Side-chain substitutions in a minibinder designed against a Bacillaceae recombinase family protein

The target is a recombinase family protein from Bacillaceae, or possibly one domain of it.

Target sequence: MFRQLKLAVGYIRTASLETDVENIVRLKQERISRYCTTRSILIEEIIVDRGSSGLSPLVMRIGGGMLIDYIMKGETDCIVVHHLFELSRDIEELHCLLKIFKEKGITLIDLSILDSEKML

Starting binder sequence: YNELKDKLNDIAIKLISEFMTTDLSGMTDDELAEDFISRFYDRLDESDIDPKSPEAKEMFERAFRIFWDLFIGDNQ

Predicted complex (target, then binder):
Amino acid sequence: MFRQLKLAVGYIRTASLETDVENIVRLKQERISRYCTTRSILIEEIIVDRGSSGLSPLVMRIGGGMLIDYIMKGETDCIVVHHLFELSRDIEELHCLLKIFKEKGITLIDLSILDSEKML
Amino acid sequence: YNELKDKLNDIAIKLISEFMTTDLSGMTDDELAEDFISRFYDRLDESDIDPKSPEAKEMFERAFRIFWDLFIGDNQ
């Protein structure tokens, strides 16, 4: 009996001038990995944009451009973030992105929401 | 930079994310809309934001249209 594995791309953006950036990145990578492992989701890549503004367009970020390539080429089933605002703080950009996810059948996972639910 | 608009934007984004991440099966369109409205105004109250302010009304209209398009999709 075969199980189809979902493929995921993780995306992390840290704020500009964040202190202890590498520890924060490592903890976020570990959390994404734990989520995917417990759900039999294969991580293709965890993309990191360090010291980047959530108000800059996603396509203009080095990692953001890589993420968009995965999306447009249909190379991932799932995008995992800690907070939706790591993708963008521009609600109009988020609207466009989320419509594309829906059209391409890409599941968005916001770990901050899942972690909040466990505390109930 | 407008601190009130930033707070409202964060409220809207977080609320959209909650609906993206939550199992919505079993909810009617009316129940979904009522839940969004209730949560939006609860968060305004938690943040001490005047719900009658122009900024709050503008953000609600924008956020609710986005919510409707994403989760209900009235394609009449």
């Amino acid at each position: 009996m075969f199980r189809q594995l979902k493929l995921a791309v993780g995306y992390i953006r840290t704020a500009s001038l964040e202190t202890d950036v590498e520890n924060i990145v490592r903890l976020k990578q570990e959390r994404i990995s734990r989520y995917c492992t417990t759900r039999s989701i294969l991580i293709e890549e965890i993309i990191v944009d360090r010291g980047s503004s959530g108000l800059s367009p996603l396509v203009m970020r080095i990692g953001g451009g890589m993420l968009i390539d995965y999306i447009m080429k249909g190379e991932t089933d799932c995008i995992v973030v800690h907070h939706l605002f790591e993708l963008s703080r521009d609600i109009e950009e988020l609207h466009c992105l989320l419509k594309i996810f829906k059209e391409k059948g890409i599941t968005l996972i916001d770990l901050s929401i899942l972690d909040s639910e466990k505390m109930l | 930079y407008n601190e009130l608009k930033d707070k409202l934007n964060d409220i809207a984004i977080k609320l959209i994310s909650e609906f993206m991440t939550t199992d919505l099966s079993g909810m009617t369109d009316d129940e979904l809309a009522e839940d969004f409205i209730s949560r939006f105004y609860d968060r305004l109250d938690e943040s001490d934001i005047d719900p009658k302010s122009p900024e709050a009304k503008e953000m609600f209209e924008r956020a609710f249209r986005i919510f409707w398009d994403l989760f209900i999709g009235d394609n009449q």

All structures and outcomes described here are computational predictions, and none is an experimental measurement.

The first trial makes the substitution L15V, which is expected to hurt. The binder's Leu15 lies in helix 1 and has no consistent contact with the target, nor does the valine that replaces it. The contacts therefore offer no explanation, although valine is smaller and less favorable in a helix and may support the binder's own fold less well. The starting design remains the current lead.

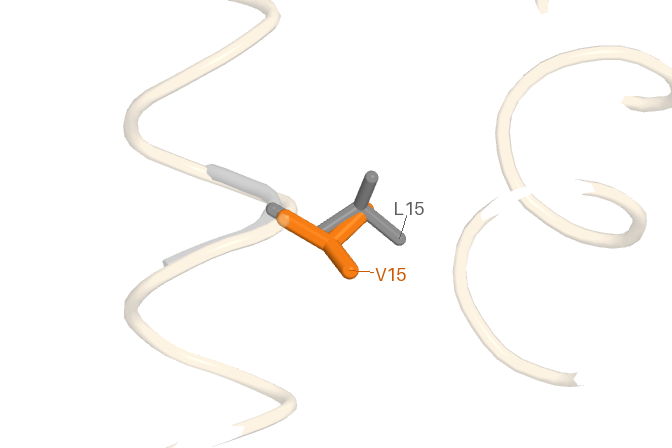
L15V is shown with the old side chain in gray and the new one in orange; target residues, blue in these close-ups, are too distant to be drawn here. Here and below, any dashes link polar atoms that lie close in one sampled model; a bond that most other predictions lack is treated as absent in the text.

Trial 2, N9Y, is predicted to destabilize the complex. Asn9, in helix 1 of the binder, hydrogen-bonds to the backbone of the target's Arg89. Tyrosine bonds to the backbone of Ser88 instead and lies against Phe85, Arg89 and Ile91. Helix 3 picks up some contacts, but along helix 1 the binder's Ile13, Ile16 and Ser17 lose touch with the target's Arg89, Ile91 and Leu84, respectively. The ring may gain its own contacts at the expense of its neighbors' fit.

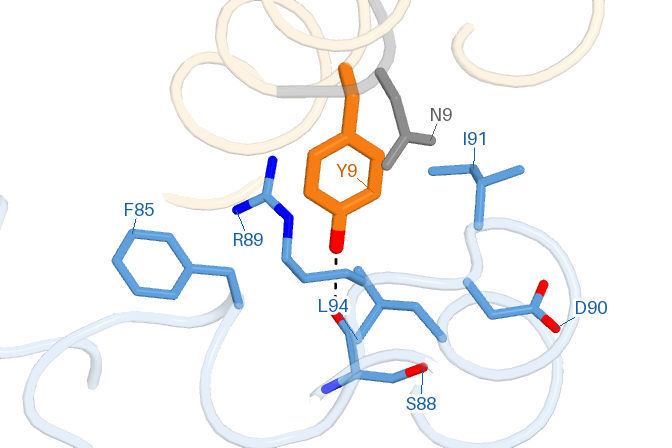
N9Y is shown with target residues Phe85, Ser88, Arg89 and Ile91.

Trial 3 combines K14I and L70D and is predicted to be very harmful, leaving no reliable placement of the binder. In the current lead, Lys14 of helix 1 only grazes the target's Ile113. Leu70 of helix 3 rests against the target's His95, Leu98 and Lys99, and its backbone hydrogen-bonds to Lys102. Putting a short, charged aspartate on this partly nonpolar surface is the likelier problem, though the two substitutions cannot be separated.

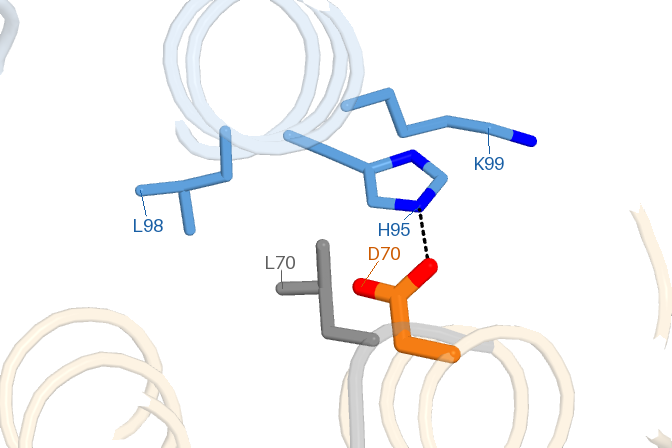
L70D is shown with target residues His95, Leu98 and Lys99.

In trial 4, I13M and D69E together are expected to hurt severely, and the binder's position again becomes uncertain. Ile13 of helix 1 normally sits among the target's Leu84, Arg89, Ile91 and Leu94. Asp69 of helix 3 hydrogen-bonds to the target's His95 and forms a salt bridge with Lys99. Both substitutions preserve chemical character while lengthening the side chain, which suggests that shape matters at one or both sites.

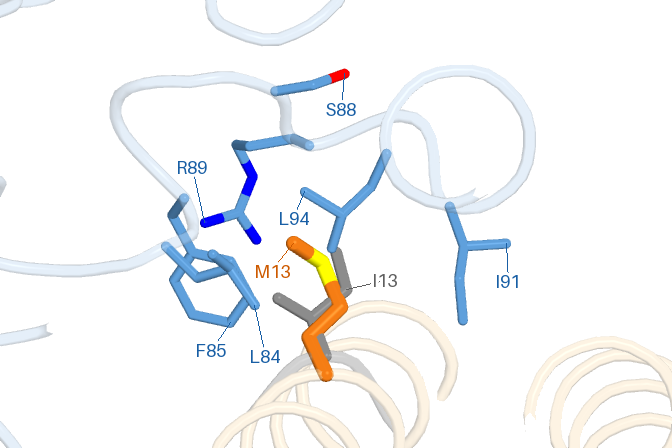
I13M is shown with target residues Leu84, Arg89, Ile91 and Leu94.

Trial 5 introduces M20A, which is predicted to stabilize the complex. Met20 reaches from helix 1 to the target's Leu98 and Leu108, whereas alanine just brushes Leu108. The loss of contact does not itself explain an improvement. Methionine may be somewhat crowded here, and alanine favors a helix while having no flexible side chain to immobilize. This variant becomes the current lead, and Ala20 is carried forward.

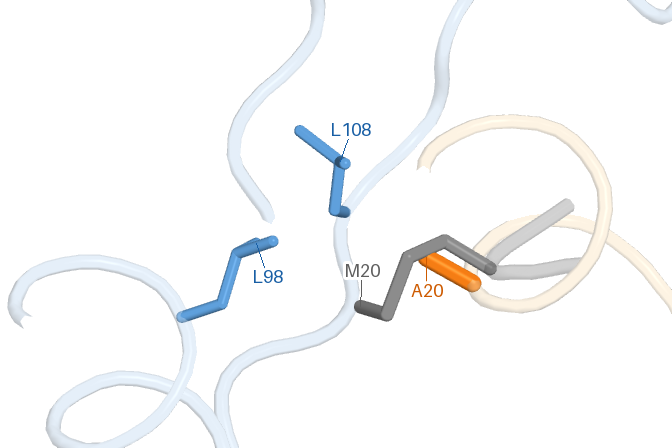
M20A is shown with target residues Leu98 and Leu108.

The substitution in trial 6, I66V, is predicted to be harmless but brings no clear gain. The binder's Ile66, in helix 3, touches the target's Ile91 and His95, and the shorter valine retains only His95. In helix 1, Ile13 also loses the target's Ile91, while Thr21 exchanges Ile113 and Leu114 for Leu108. A slightly smaller branched side chain apparently suffices at position 66, but the current lead keeps isoleucine.

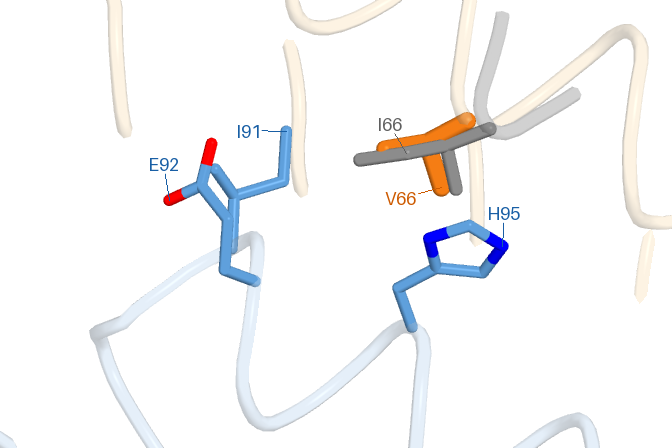
I66V is shown with target residues Ile91, Glu92 and His95.

Trial 7 pairs R65T with D69E, both in helix 3, and is predicted to destabilize the complex strongly. The binder's Arg65 forms a salt bridge with the target's Glu92, which threonine cannot replace. Glu69 keeps a hydrogen bond to the target's His95 and adds a backbone bond to Lys102, but loses the salt bridge to Lys99 and the close fit that aspartate has against His95 and Lys99. The loss of charge pairing could explain the result, although neither substitution is tested alone.

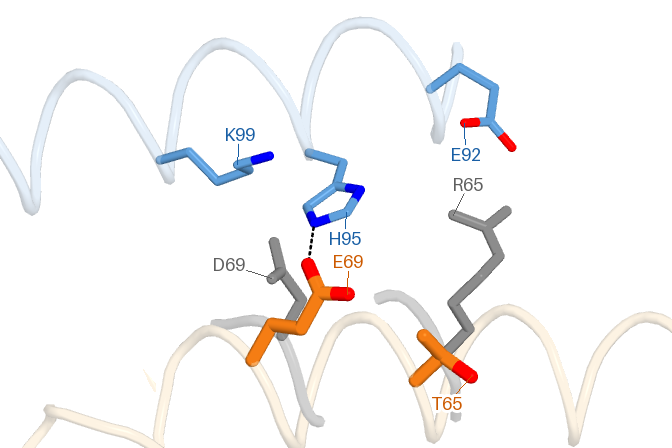
R65T and D69E are shown with target residues Glu92, His95 and Lys99.

For trial 8, I66L with L70K, the prediction is one of severe harm, and no dependable arrangement of the complex emerges. Leucine changes the branching of the binder side chain that meets the target's Ile91 and His95. Lysine at position 70 replaces a leucine resting on the target's Leu98 and brings a positive charge near Lys99 and Lys102. Repulsion and poorer nonpolar packing are plausible causes, but a contribution from I66L cannot be excluded.

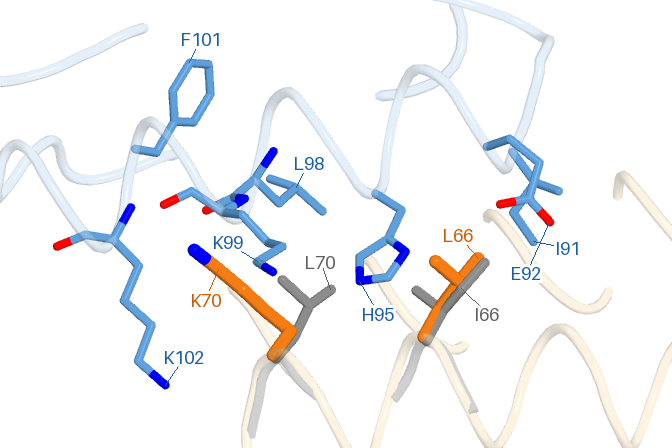
I66L and L70K, laid onto the earlier design's pose, are shown with target residues Ile91, His95, Leu98, Lys99 and Lys102.

Trial 9, with E18L and R62E, is expected neither to help nor to hurt. In helix 1, Glu18 has only glancing contact with the target's Ile113, while leucine settles against both Ile113 and Leu120. The binder's Phe19 and Thr22 also reach Leu120. In helix 3, position 62 keeps touching the target's Ile91, but arginine's salt bridge with Glu92 gives way to two neighboring negative charges. A gain and a loss may cancel, or both effects may be small. Neither substitution is retained.

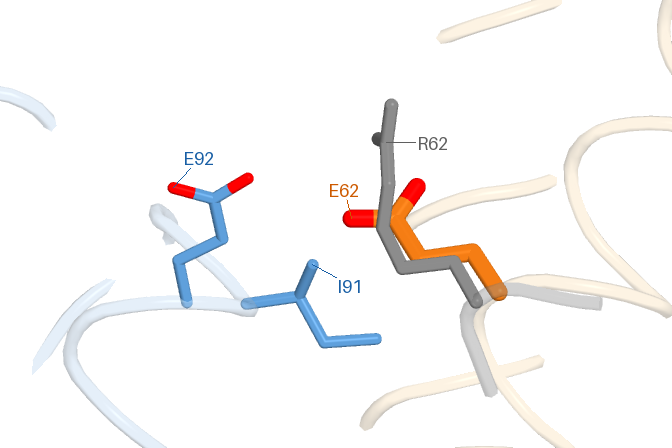
R62E is shown with target residues Ile91 and Glu92.

In trial 10, R62I alone is predicted to leave the stability of the complex essentially unchanged. Isoleucine gives up the salt bridge with the target's Glu92 and makes only faint contact with that residue and Ile91. The charge pair thus seems to contribute little, perhaps because water competes effectively for both partners. The current lead keeps Arg62.

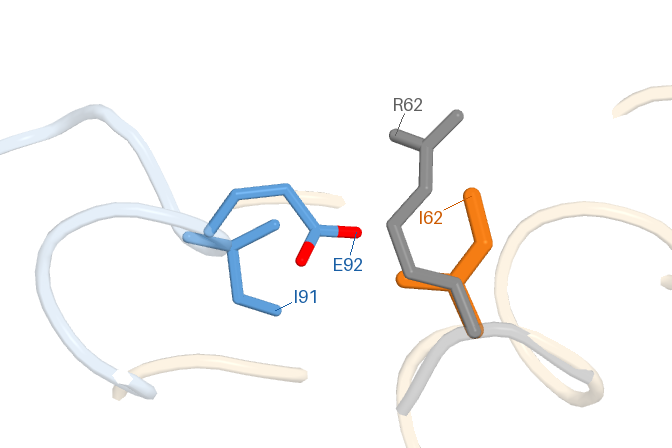
R62I is shown with target residues Ile91 and Glu92.

S17Y and L70H, combined in trial 11, are expected to hurt greatly, and the binder cannot be placed with any certainty. Ser17 of helix 1 fits against the target's Leu84 and Ile113 and hydrogen-bonds to Asp110, in a space that may be too small for tyrosine. Histidine at position 70 substitutes a polar ring for the leucine that meets the target's Leu98. Either could be responsible, although this is another poor result in which Leu70 gives way to a more polar residue.

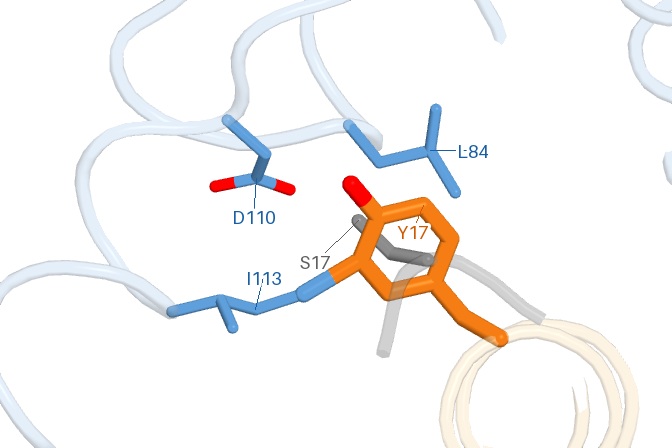
S17Y is shown with target residues Leu84, Asp110 and Ile113.

Trial 12 makes D69G, a substitution predicted to be harmful. Removing the side chain eliminates the hydrogen bond to the target's His95, the salt bridge with Lys99 and the packing against both, leaving only a light touch on Lys102. Glycine may also loosen helix 3. Together with the poor results for the pairs containing D69E, this suggests that the site suits both the charge and the short reach of aspartate.

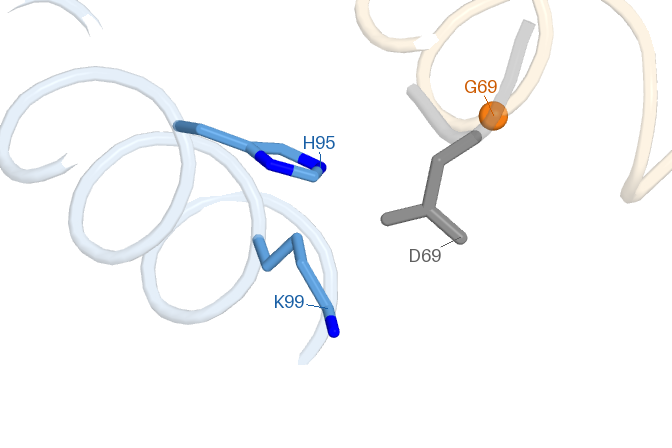
D69G is shown with target residues His95 and Lys99.

With A12H in trial 13, the complex is predicted to become less stable. The binder's Ala12, in helix 1, scarcely reaches the target's Ile91, and histidine makes fuller contact with it. However, the binder's Ile16 and Ile66 both lose Ile91, with Ile16 meeting Leu84 instead. The polar ring appears to displace two better nonpolar partners, so alanine stays.

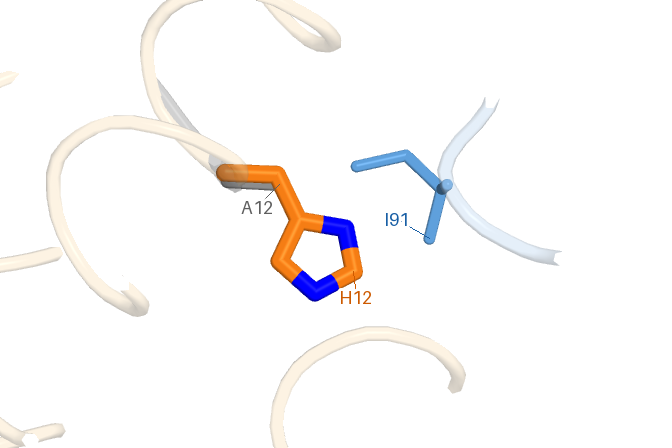
A12H is shown with target residue Ile91.

Trial 14, R62A, is predicted to be harmless, with no appreciable benefit. Alanine loses the salt bridge to the target's Glu92 and keeps only marginal contact with Ile91. With glutamate, isoleucine and alanine all tolerated, this helix 3 position appears to bear little of the interface. The current lead is unchanged.

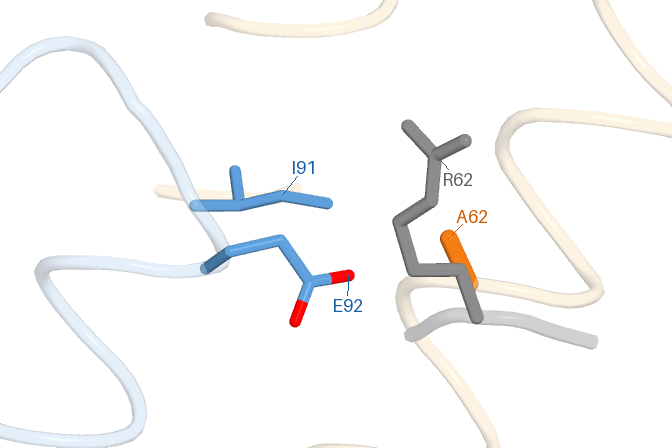
R62A is shown with target residues Ile91 and Glu92.

The substitution I13Y, in trial 15, is expected to hurt badly. Tyrosine retains isoleucine's contacts with the target's Leu84, Arg89, Ile91 and Leu94, adds Phe85 and Ser88, and hydrogen-bonds to the backbone at Ser88, Asp90 and Ile91. Around it, however, the binder's Asn9 loses its hydrogen bond to Arg89, Asp10 loses its salt bridge with the same residue, and Ile16 parts from Ile91. As with N9Y, a large ring near this target loop seems to disturb the seating of helix 1 despite its own extensive contacts.

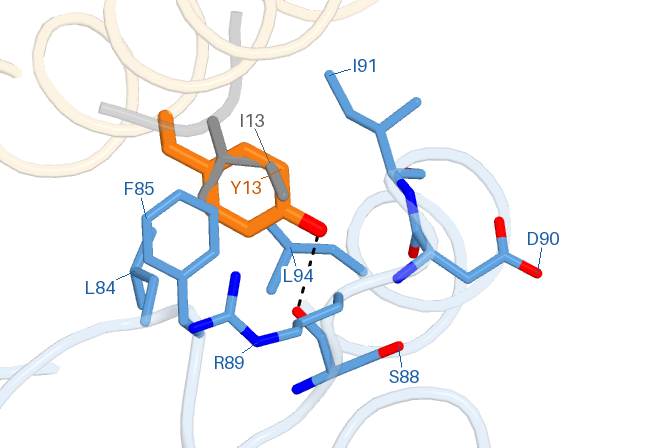
I13Y is shown with target residues Leu84, Phe85, Ser88, Arg89, Asp90, Ile91 and Leu94.

Trial 16 combines S17A and E18I in helix 1 and is expected to help. Alanine gives up serine's hydrogen bond to the target's Asp110 but stays snug against Leu84, Asp110 and Ile113. Isoleucine turns the marginal contact of Glu18 into nonpolar packing with the target's Ile113 and Leu120. Nearby, the binder's Ile16 gains Leu84, and Thr21 gains Ile109 and a hydrogen bond to the backbone of Asp110, although Ile13 loses Ile91.

A small helix-favoring residue beside a hydrophobic one plausibly suits this largely nonpolar surface. Neither substitution can take the credit alone, particularly since leucine at position 18 reaches the same target residues in trial 9 without a net gain. Both join Ala20 in the current lead.

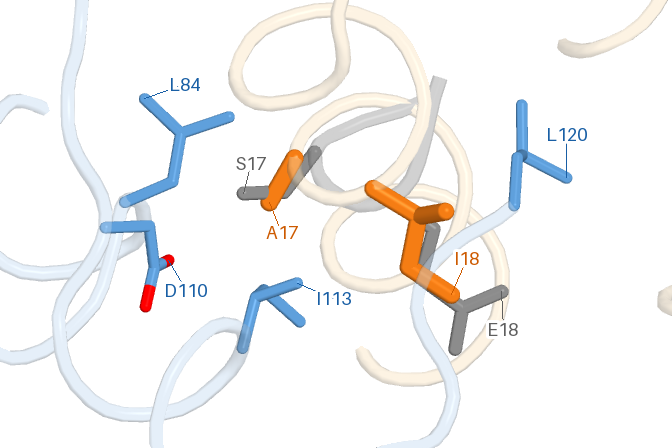
S17A and E18I are shown with target residues Leu84, Asp110, Ile113 and Leu120.

In trial 17, I13M with I16Y is predicted to be strongly destabilizing, and the model yields no trustworthy complex. In the current lead, Ile13 contacts the target's Leu84, Phe85, Arg89 and Leu94, while Ile16, one helical turn away, contacts Leu84 and Ile91. A flexible methionine and a bulky tyrosine probably fit this patch less well than compact, branched side chains, though their separate effects are unknown.

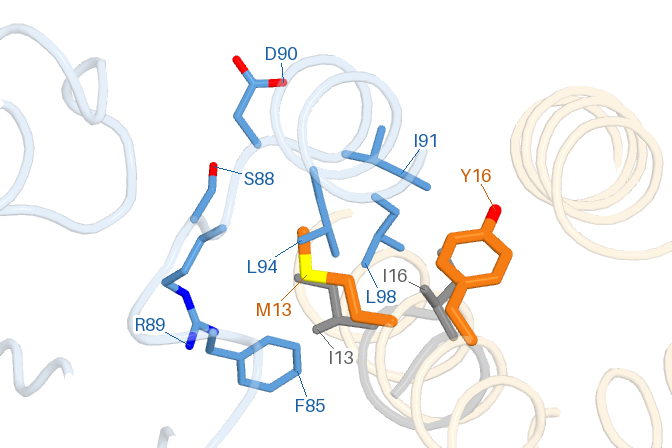
I13M and I16Y are shown with target residues Phe85, Arg89, Ile91 and Leu94.

N9D and I18F, made together in trial 18, are expected to hurt. Aspartate lacks the amide donor of Asn9, and the hydrogen bond to the backbone of the target's Arg89 disappears. Phenylalanine keeps isoleucine's contacts with the target's Ile113 and Leu120, but the binder's Thr21 loses Ile109, Thr22 loses Leu120, and Arg39 of helix 2 loses its bond to the backbone of Lys118. The missing donor, the extra bulk or both may be at fault.

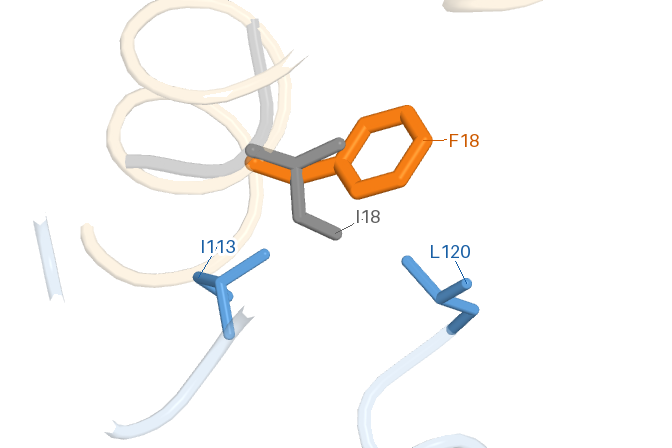
I18F is shown with target residues Ile113 and Leu120.

Trial 19 joins N9W with I16V and is predicted to do substantial harm, with the binder's placement left unresolved. Tryptophan puts a large ring where Asn9 bonds to the backbone of the target's Arg89, and valine shortens the side chain that meets Leu84 and Ile91. Crowding at position 9 would agree with the N9Y result, but weaker packing at position 16 may contribute too.

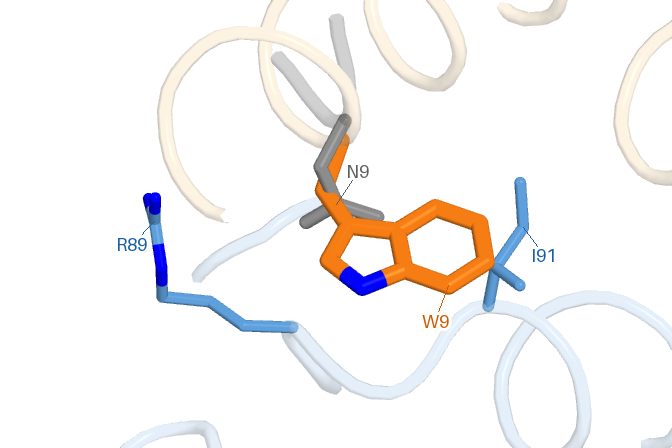
N9W is shown with target residues Arg89 and Ile91.

The best design overall is that of trial 16, which carries S17A, E18I and M20A. It is predicted to form a more stable complex than the starting design, and its interface is modelled with confidence.

Final binder sequence: YNELKDKLNDIAIKLIAIFATTDLSGMTDDELAEDFISRFYDRLDESDIDPKSPEAKEMFERAFRIFWDLFIGDNQ

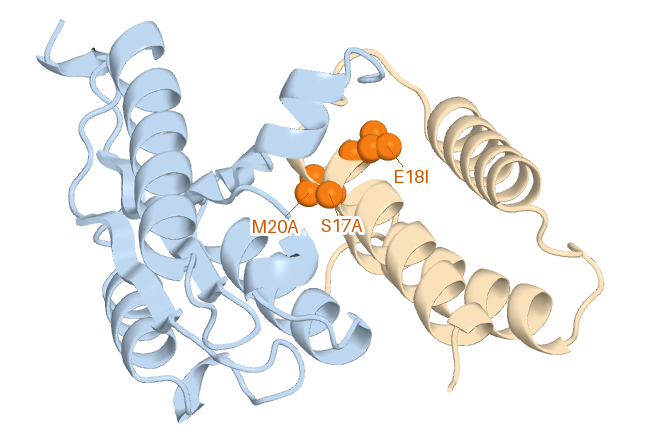
The whole final complex is shown with the target in pale blue, the binder in pale orange and the side chains that differ from the start as orange spheres.

Against this target, the predictions favor a closely fitting, mostly nonpolar face on helix 1. The binder's Ile13 and Ile16 supply compact, branched side chains for the target's Leu84, Phe85, Ile91 and Leu94, while Asn9 offers a small hydrogen-bond donor to the backbone of Arg89. Further along, alanine is favored at position 20, as is the combination of Ala17 with Ile18, which covers the target's Ile113 and reaches Leu120. The binder's Thr21 meets the target's strand at Ile109 and Asp110, and Phe19, Thr22 and Arg39 engage its C-terminal tail, although these binder positions are not varied.

On helix 3, the predictions favor aspartate at position 69 for the target's His95 and Lys99, and isoleucine or valine at position 66 beside His95. Leucine appears to suit position 70, against the target's Leu98, though the evidence comes only from paired substitutions. Position 62 is permissive despite its salt bridge. The changes the predictions disfavor are larger rings at positions 9, 12 and 13, valine at 15, loss of the side chain at 69 and, less certainly, lengthening at 69, tyrosine at 16 or 17, and polar or charged residues at 70. Extra contacts from one side chain appear to be of little value when they unseat its neighbors.